The target is the archaeal large ribosomal subunit protein eL18.

Target sequence: MKKLRKTNATLLQLIETMRSKGYSEGVPLWVALSKRLSKPSRRMSEVNISTLNRYASENEIAVVPGKVLGSGELDHKVTVAAFKFTESARRKIEENGKALTLNELMEQNPTGSNVRIIGG

Starting minibinder sequence: SIEKEIQLIQLRIIEIVLDIADKYDLPLEGIDEQILREHDAKTPKERDEAIIGLIKALIKELEKKANQ

The predicted pose of the binder on its target:
């Protein structure tokens, strides 16, 4: 089984930053997401654009503790944060919405207000 | 402060629940629902109810796993 340190120092740093932010801000969401990202990579969430279209609303920020894949289309704008996006997924989201890194999400929204987990 | 201690316990319970869920490869839908309920709680009563719900969700999934 692959360990998290094999994926790279960037993921390990993200996990620690997110856990630390959760404790300092008192935010259950950041702690939960850090644990989700700590799973072996083969068990991380993979979410297609079609799934975002079905479950993500314009009124909320969707967070995927994993990778967003490019299959499907969006019929409304979404703001999505994820560990990774395929190039096609990022392009489709950015046409009308916003694709964020998880660090950008925590920086812009430290309390996790109006955030929904998609994927699992 | 006492509220700070309660918050730390709350966060540690989430970690424990998720570690156990990972260990037994449990489905996370019900567990995530309770974590979001806890996250969105506006009163101590709502938070406490969500913490209890989280533990119950974990036990439910463990019992399903044990019964196959």
């Amino acid at each position: 089984m692959k360990k998290l340190r094999k994926t790279n120092a960037t993921l390990l740093q993200l996990i620690e930053t997110m856990r630390s932010k959760g404790y300092s801000e008192g935010v259950p969401l950041w702690v939960a997401l850090s644990k989700r990202l700590s799973k072996p990579s083969r068990r991380m969430s993979e979410v297609n654009i079609s799934t975002l279209n079905r479950y993500a609303s314009e009124n909320e920020i969707a967070v995927v503790p994993g990778k967003v894949l490019g299959s499907g289309e969006l019929d409304h704008k979404v703001t999505v944060a994820a560990f990774k996006f395929t190039e096609s997924a990022r392009r489709k989201i950015e046409e009308n919405g916003k694709a964020l890194t998880l660090n950008e999400l925590m920086e812009q929204n430290p309390t996790g207000s109006n955030v929904r987990i998609i994927g699992g | 402060s006492i509220e700070k201690e309660i918050q730390l316990i709350q966060l540690r319970i989430i970690e424990i629940v998720l570690d156990i869920a990972d260990k037994y490869d449990l489905p996370l839908e019900g567990i995530d629902e309770q974590i979001l309920r806890e996250h969105d709680a506006k009163t101590p009563k709502e938070r406490d109810e969500a913490i209890i719900g989280l533990i119950k969700a974990l036990i439910k999934e463990l019992e399903k796993k044990a019964n196959q």

All structures and binding effects described here are computed predictions, not measurements.

## Mutant 1

Does predicted binding rise after the binder mutation L11E?

Result: No, it falls sharply. In the starting design, Leu11 of helix 1 rests against target Tyr23, Pro28 and Val31. The mutant has no reliable pose, probably because this nonpolar patch accommodates a charge poorly.

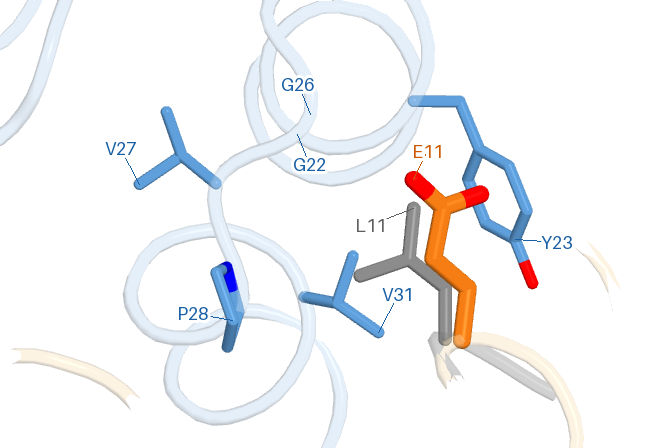
L11E overlaid on the earlier pose, with the old side chain gray, the new orange, and target residues including Tyr23, Pro28 and Val31 blue. In every panel, a dashed line is a polar contact in that particular model; the text counts only contacts that most of the models share.

## Mutant 2

Is the L28Y version predicted to bind better than the parent, the best design so far?

Result: No, they are on par. On binder helix 2, tyrosine keeps leucine's contact with target Arg36 and also reaches Lys39, without evident benefit. The parent stays.

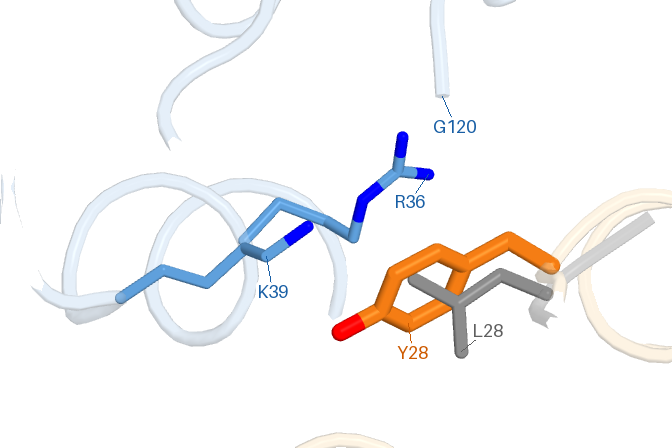
L28Y beside target Arg36 and Lys39.

## Mutant 3

How does E15D affect computed binding strength?

Result: It decreases greatly. Glu15, on binder helix 1, forms a salt bridge with target Arg19 and a hydrogen bond with Tyr23. The mutant cannot be placed confidently, suggesting that aspartate has the charge but lacks the reach.

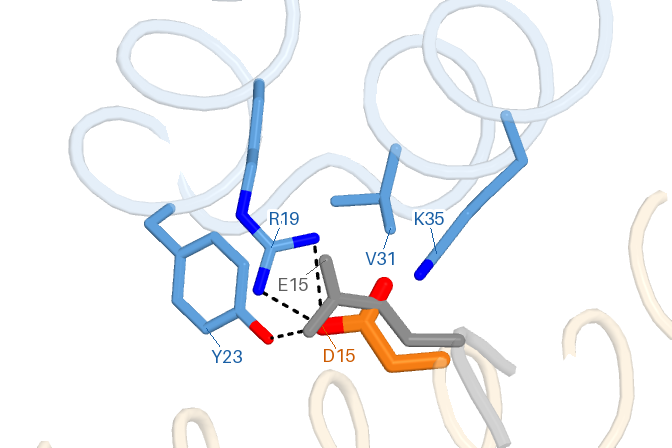
E15D with target Arg19, Tyr23, Val31 and Lys35.

## Mutant 4

Would combining I14M, D19H, D22P and D32E be expected to give a better binder?

Result: No, a much worse one, with no dependable pose. In the parent, Ile14 touches target Pro28 and Ala32, while binder Asp19, Asp22 and Asp32 pair with target Lys35, Arg43 and Arg36, respectively. Lost charges or a proline in helix 1 could be responsible, but neither is isolated.

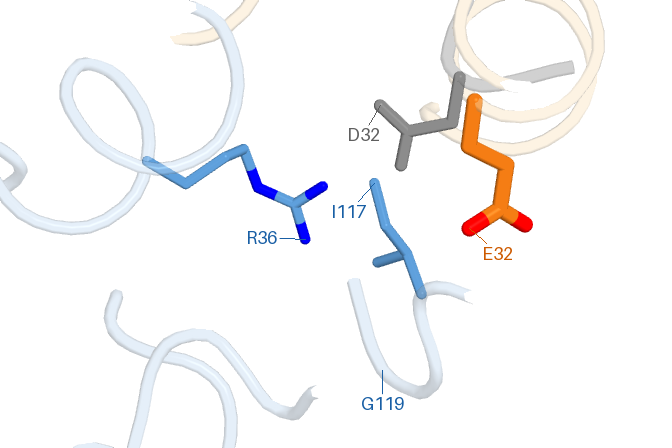
D32E overlaid on the earlier pose, near target Arg36 and Ile117.

## Mutant 5

Does the mutant with L11I, L28H, L36W and H39N show enhanced predicted affinity over the parent?

Result: No, it is diminished. Binder Ile11 and His28 retain the old contacts, and Trp36 hydrogen-bonds to the backbone of target Ile117. Binder position 39 switches its backbone partner from target Gly112 to Val115. These contacts do not explain the decline.

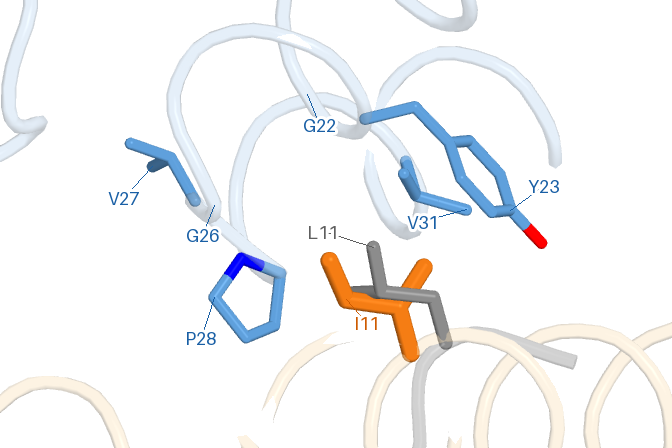
L11I against target Tyr23, Gly26, Pro28 and Val31.

## Mutant 6

Does modelled binding rise after E38A?

Result: Yes, it rises, and E38A is carried forward. Both side chains at this helix 2 position only graze target Pro28, but binder Arg47 now settles against that proline. Removing the glutamate may help indirectly by freeing the arginine.

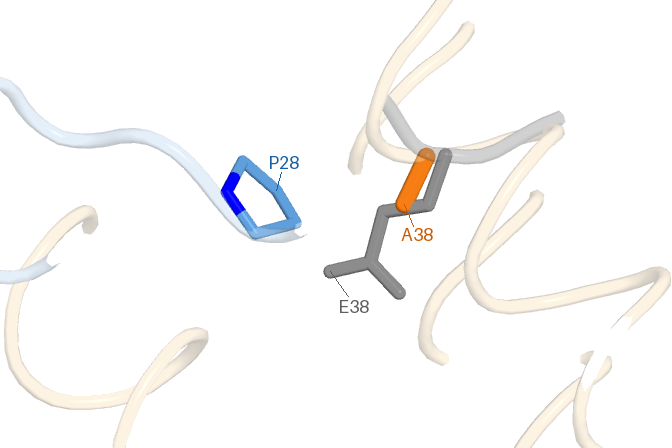
E38A near target Pro28.

## Mutant 7

Is the Q7R version a better predicted binder than the new parent?

Result: No, they are level, so Gln7 stays on helix 1. Arginine replaces packing against target Gly26 with a hydrogen bond to its backbone. Binder Arg12 meets target Tyr23 while binder Arg47 leaves Pro28, so gains and losses may cancel.

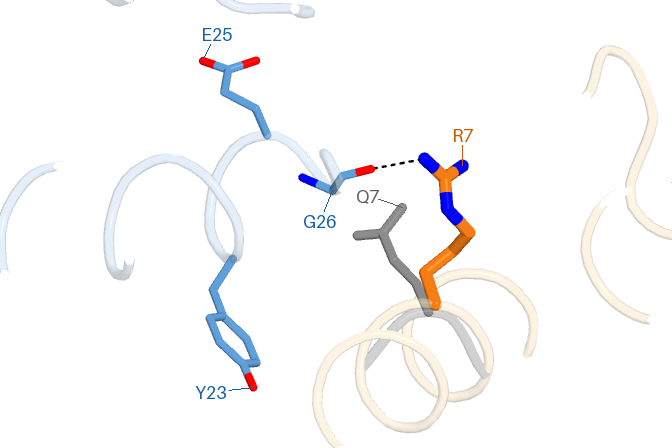
Q7R near target Tyr23, Glu25 and Gly26.

## Mutant 8

What does Q10H do to predicted binding strength?

Result: It is essentially unaffected, and the parent stays. Neither residue at this helix 1 position touches the target consistently. Binder Arg47 again leaves target Pro28, suggesting that this contact is dispensable.

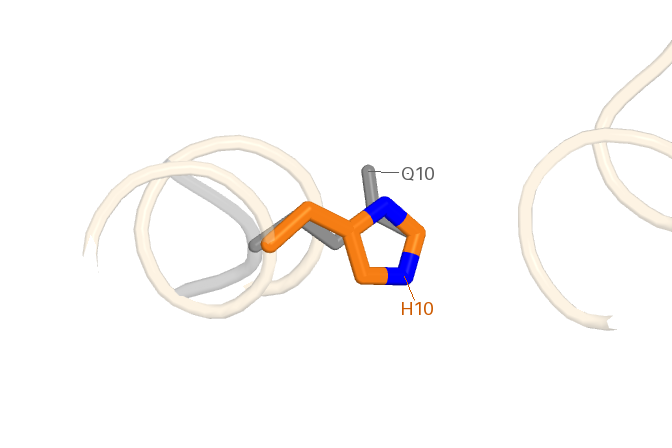
Q10H, with no target residue close enough to draw.

## Mutant 9

Would choosing L11R give a better predicted binder?

Result: No, a far worse one. Leucine's fit against target Tyr23, Pro28 and Val31 gives way to an uncertain pose. Taken with L11E, this suggests that the patch rejects either charge.

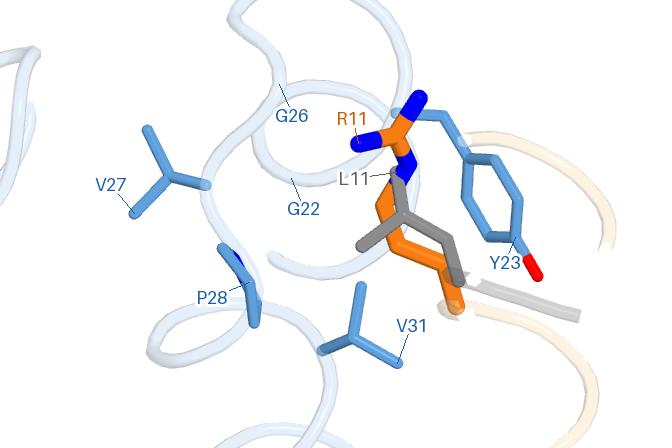
L11R with target Tyr23, Pro28 and Val31.

## Mutant 10

Do R12E, I14K, D22N and D32N together enhance computed affinity?

Result: No, it is greatly diminished, and no reliable pose emerges. The parent's Arg12 and Asp22 only brush the target. Likelier causes, though not tested separately, are the charge replacing binder Ile14 beside target Pro28 and the loss of binder Asp32's salt bridge to target Arg36.

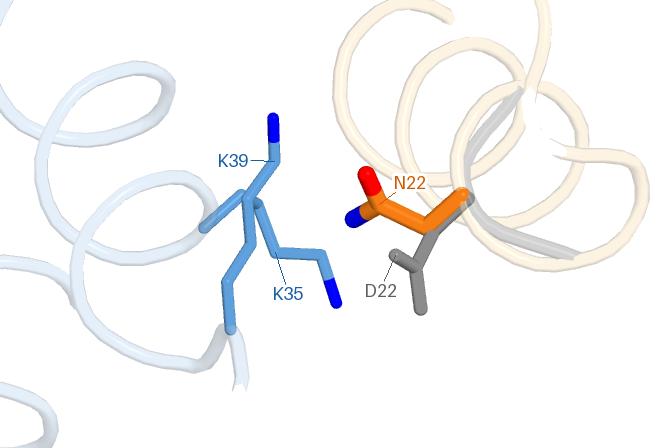
D22N overlaid on the earlier pose, near target Lys35 and Lys39.

## Mutant 11

Does predicted binding rise after E15V, L18E, D19F and L28K?

Result: No, it falls steeply, leaving the pose uncertain. The binder gives up the acids that pair with target Arg19 and Lys35. It also puts charges where Leu18 meets target Ala32 and Lys35, and where Leu28 meets target Arg36. Any of these changes could contribute.

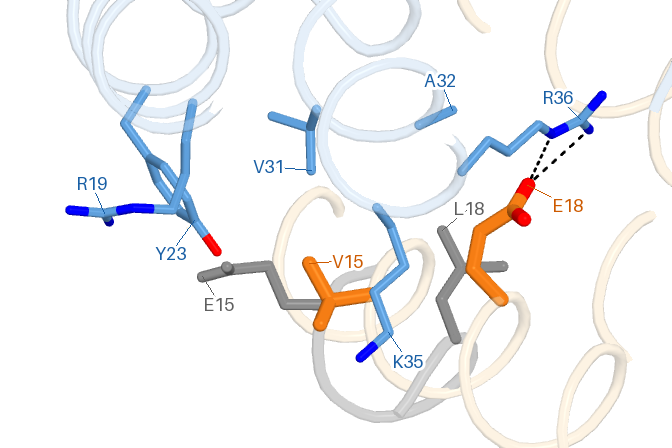
E15V and L18E near target Arg19, Tyr23, Ala32 and Lys35.

## Mutant 12

Is the E15W version expected to bind better than the parent?

Result: No, it is much poorer. Tryptophan lies against target Arg19, Val31, Ser34 and Lys35, but loses glutamate's salt bridges to Arg19 and Lys35 and its hydrogen bond to Tyr23. Bulk apparently cannot replace these polar interactions.

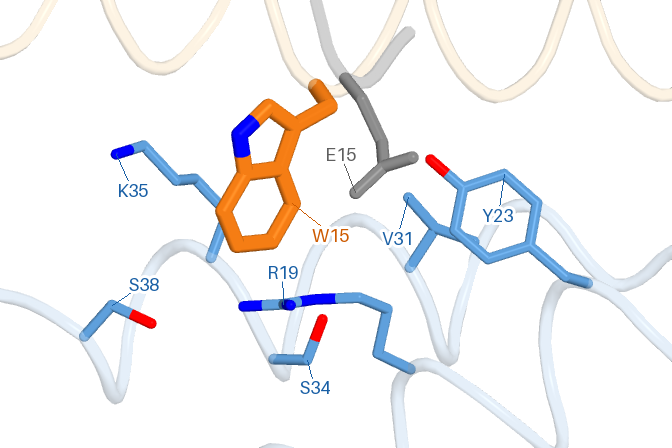
E15W among target Arg19, Val31, Ser34 and Lys35.

## Mutant 13

What is the impact of E15F on modelled binding strength?

Result: It decreases sharply. The pose shifts, with phenylalanine occupying the target patch around Tyr23, Pro28 and Val31, and binder Leu8 and Leu11 losing Tyr23. New polar contacts from binder Asp19 and Asp22 seem unable to replace those of Glu15.

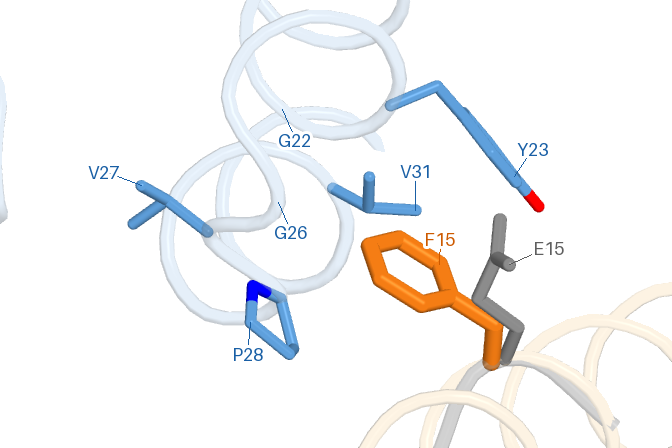
E15F near target Tyr23, Pro28 and Val31, with the old binder overlaid on the new pose.

## Mutant 14

Would L11N be expected to give a better binder?

Result: No, a far worse one. Asparagine still touches target Tyr23 and Val31 and hydrogen-bonds to the Gly22 backbone, but loses leucine's contact with Gly26 and Pro28. Even an uncharged polar residue appears ill suited here.

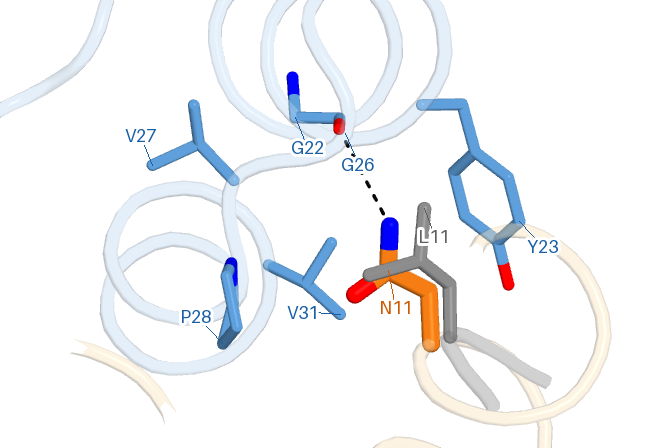
L11N with target Gly22, Tyr23 and Val31.

## Mutant 15

Does the mutant with Q7M, L8F, L28Y and L36Y show enhanced predicted affinity?

Result: Yes, it is enhanced, and all four mutations join the parent. Binder Met7, Phe8 and Tyr28 keep their respective target partners, Gly26, Tyr23 and Arg36. On helix 2, where Leu36 hardly reaches the target, Tyr36 contacts target Leu29 and Arg116 and hydrogen-bonds to the Ile117 backbone. That may help, but the gain belongs to the set.

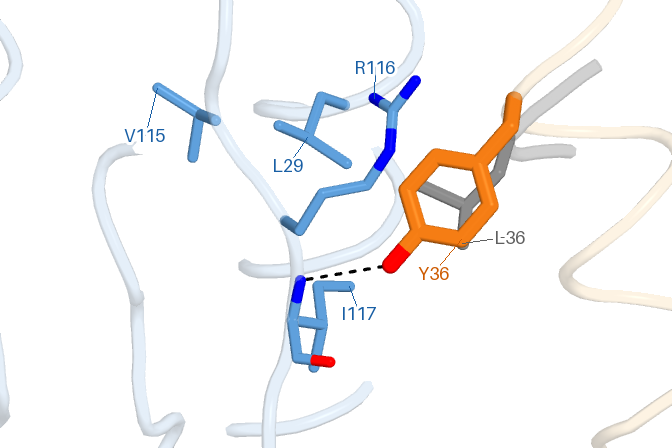
L36Y beside target Leu29, Arg116 and Ile117.

## Mutant 16

Does computed binding rise after H39N on this parent?

Result: Yes, it rises, and H39N is kept. On binder helix 2, histidine hydrogen-bonds to the backbone of target Gly112. Asparagine also bonds to the backbones of Leu29 and Thr111, suggesting that its compact amide fits better. Elsewhere, binder Glu33 replaces Asp40 in pairing with target Arg116, and binder Tyr36 loses its bond to target Ile117. Mutant 5 also contains H39N, so its value may depend on the accompanying residues.

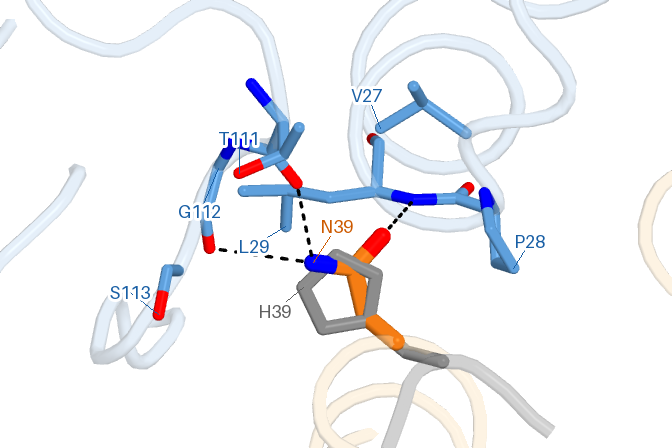
H39N with target Pro28, Leu29, Thr111 and Gly112.

## Mutant 17

Is the version with L11F, I14F, E15L and I35L predicted to bind better than the parent?

Result: No, it is far poorer. All four new residues touch the target, but Leu15 cannot make glutamate's polar bonds to target Arg19 and Tyr23. Binder positions 14 and 35 lose target Ala32, while binder Met7 and Phe8 lose their contacts. Losing Glu15 is a plausible cause, though not isolated here.

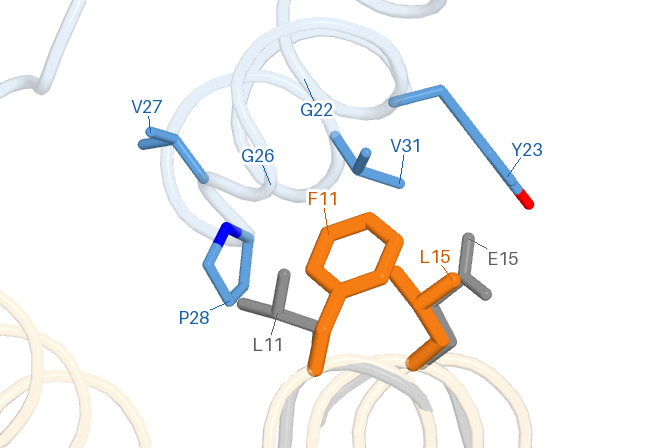
L11F and E15L near target Tyr23, Pro28 and Val31, with the old binder overlaid on the new pose.

## Which design comes out best?

Mutant 16 does, carrying Q7M, L8F, L28Y, L36Y, E38A and H39N. It is predicted to bind far better than the starting design, with a confidently modelled interface.

Final sequence: SIEKEIMFIQLRIIEIVLDIADKYDLPYEGIDEQIYRANDAKTPKERDEAIIGLIKALIKELEKKANQ

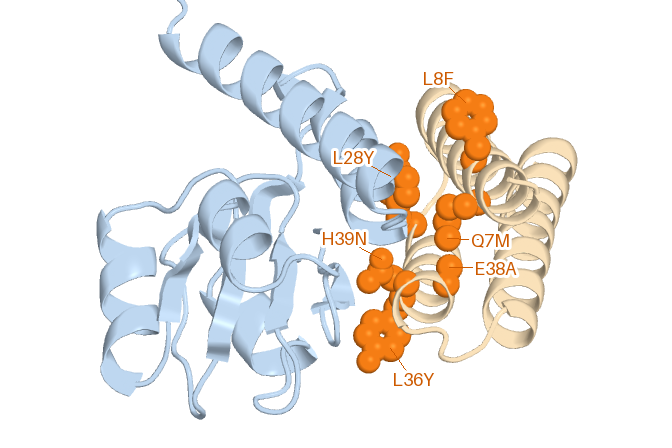
The final complex, with the target pale blue, the binder pale orange and the changed side chains as orange spheres.

## What does this target want from a binder?

On binder helix 1, the predictions favor nonpolar Leu11 against target Tyr23, Pro28 and Val31, and Glu15 with the length and charge to engage target Arg19 and Tyr23. They also support keeping nonpolar Ile14, Leu18 and Ile35 around target Ala32, and acidic Asp19, Asp22 and Asp32 facing target Lys35, Arg43 and Arg36, although these positions change only in combinations.

On helix 2, they favor a small Ala38 and an Asn39 amide that bonds to the target backbone. Tyr28 and Tyr36 are favored as a set with Met7 and Phe8, while binder positions 7, 10 and 28 tolerate the single mutations tried.

The changes to avoid, by these predictions, are charged or polar residues at binder position 11 and shorter or aromatic replacements for Glu15.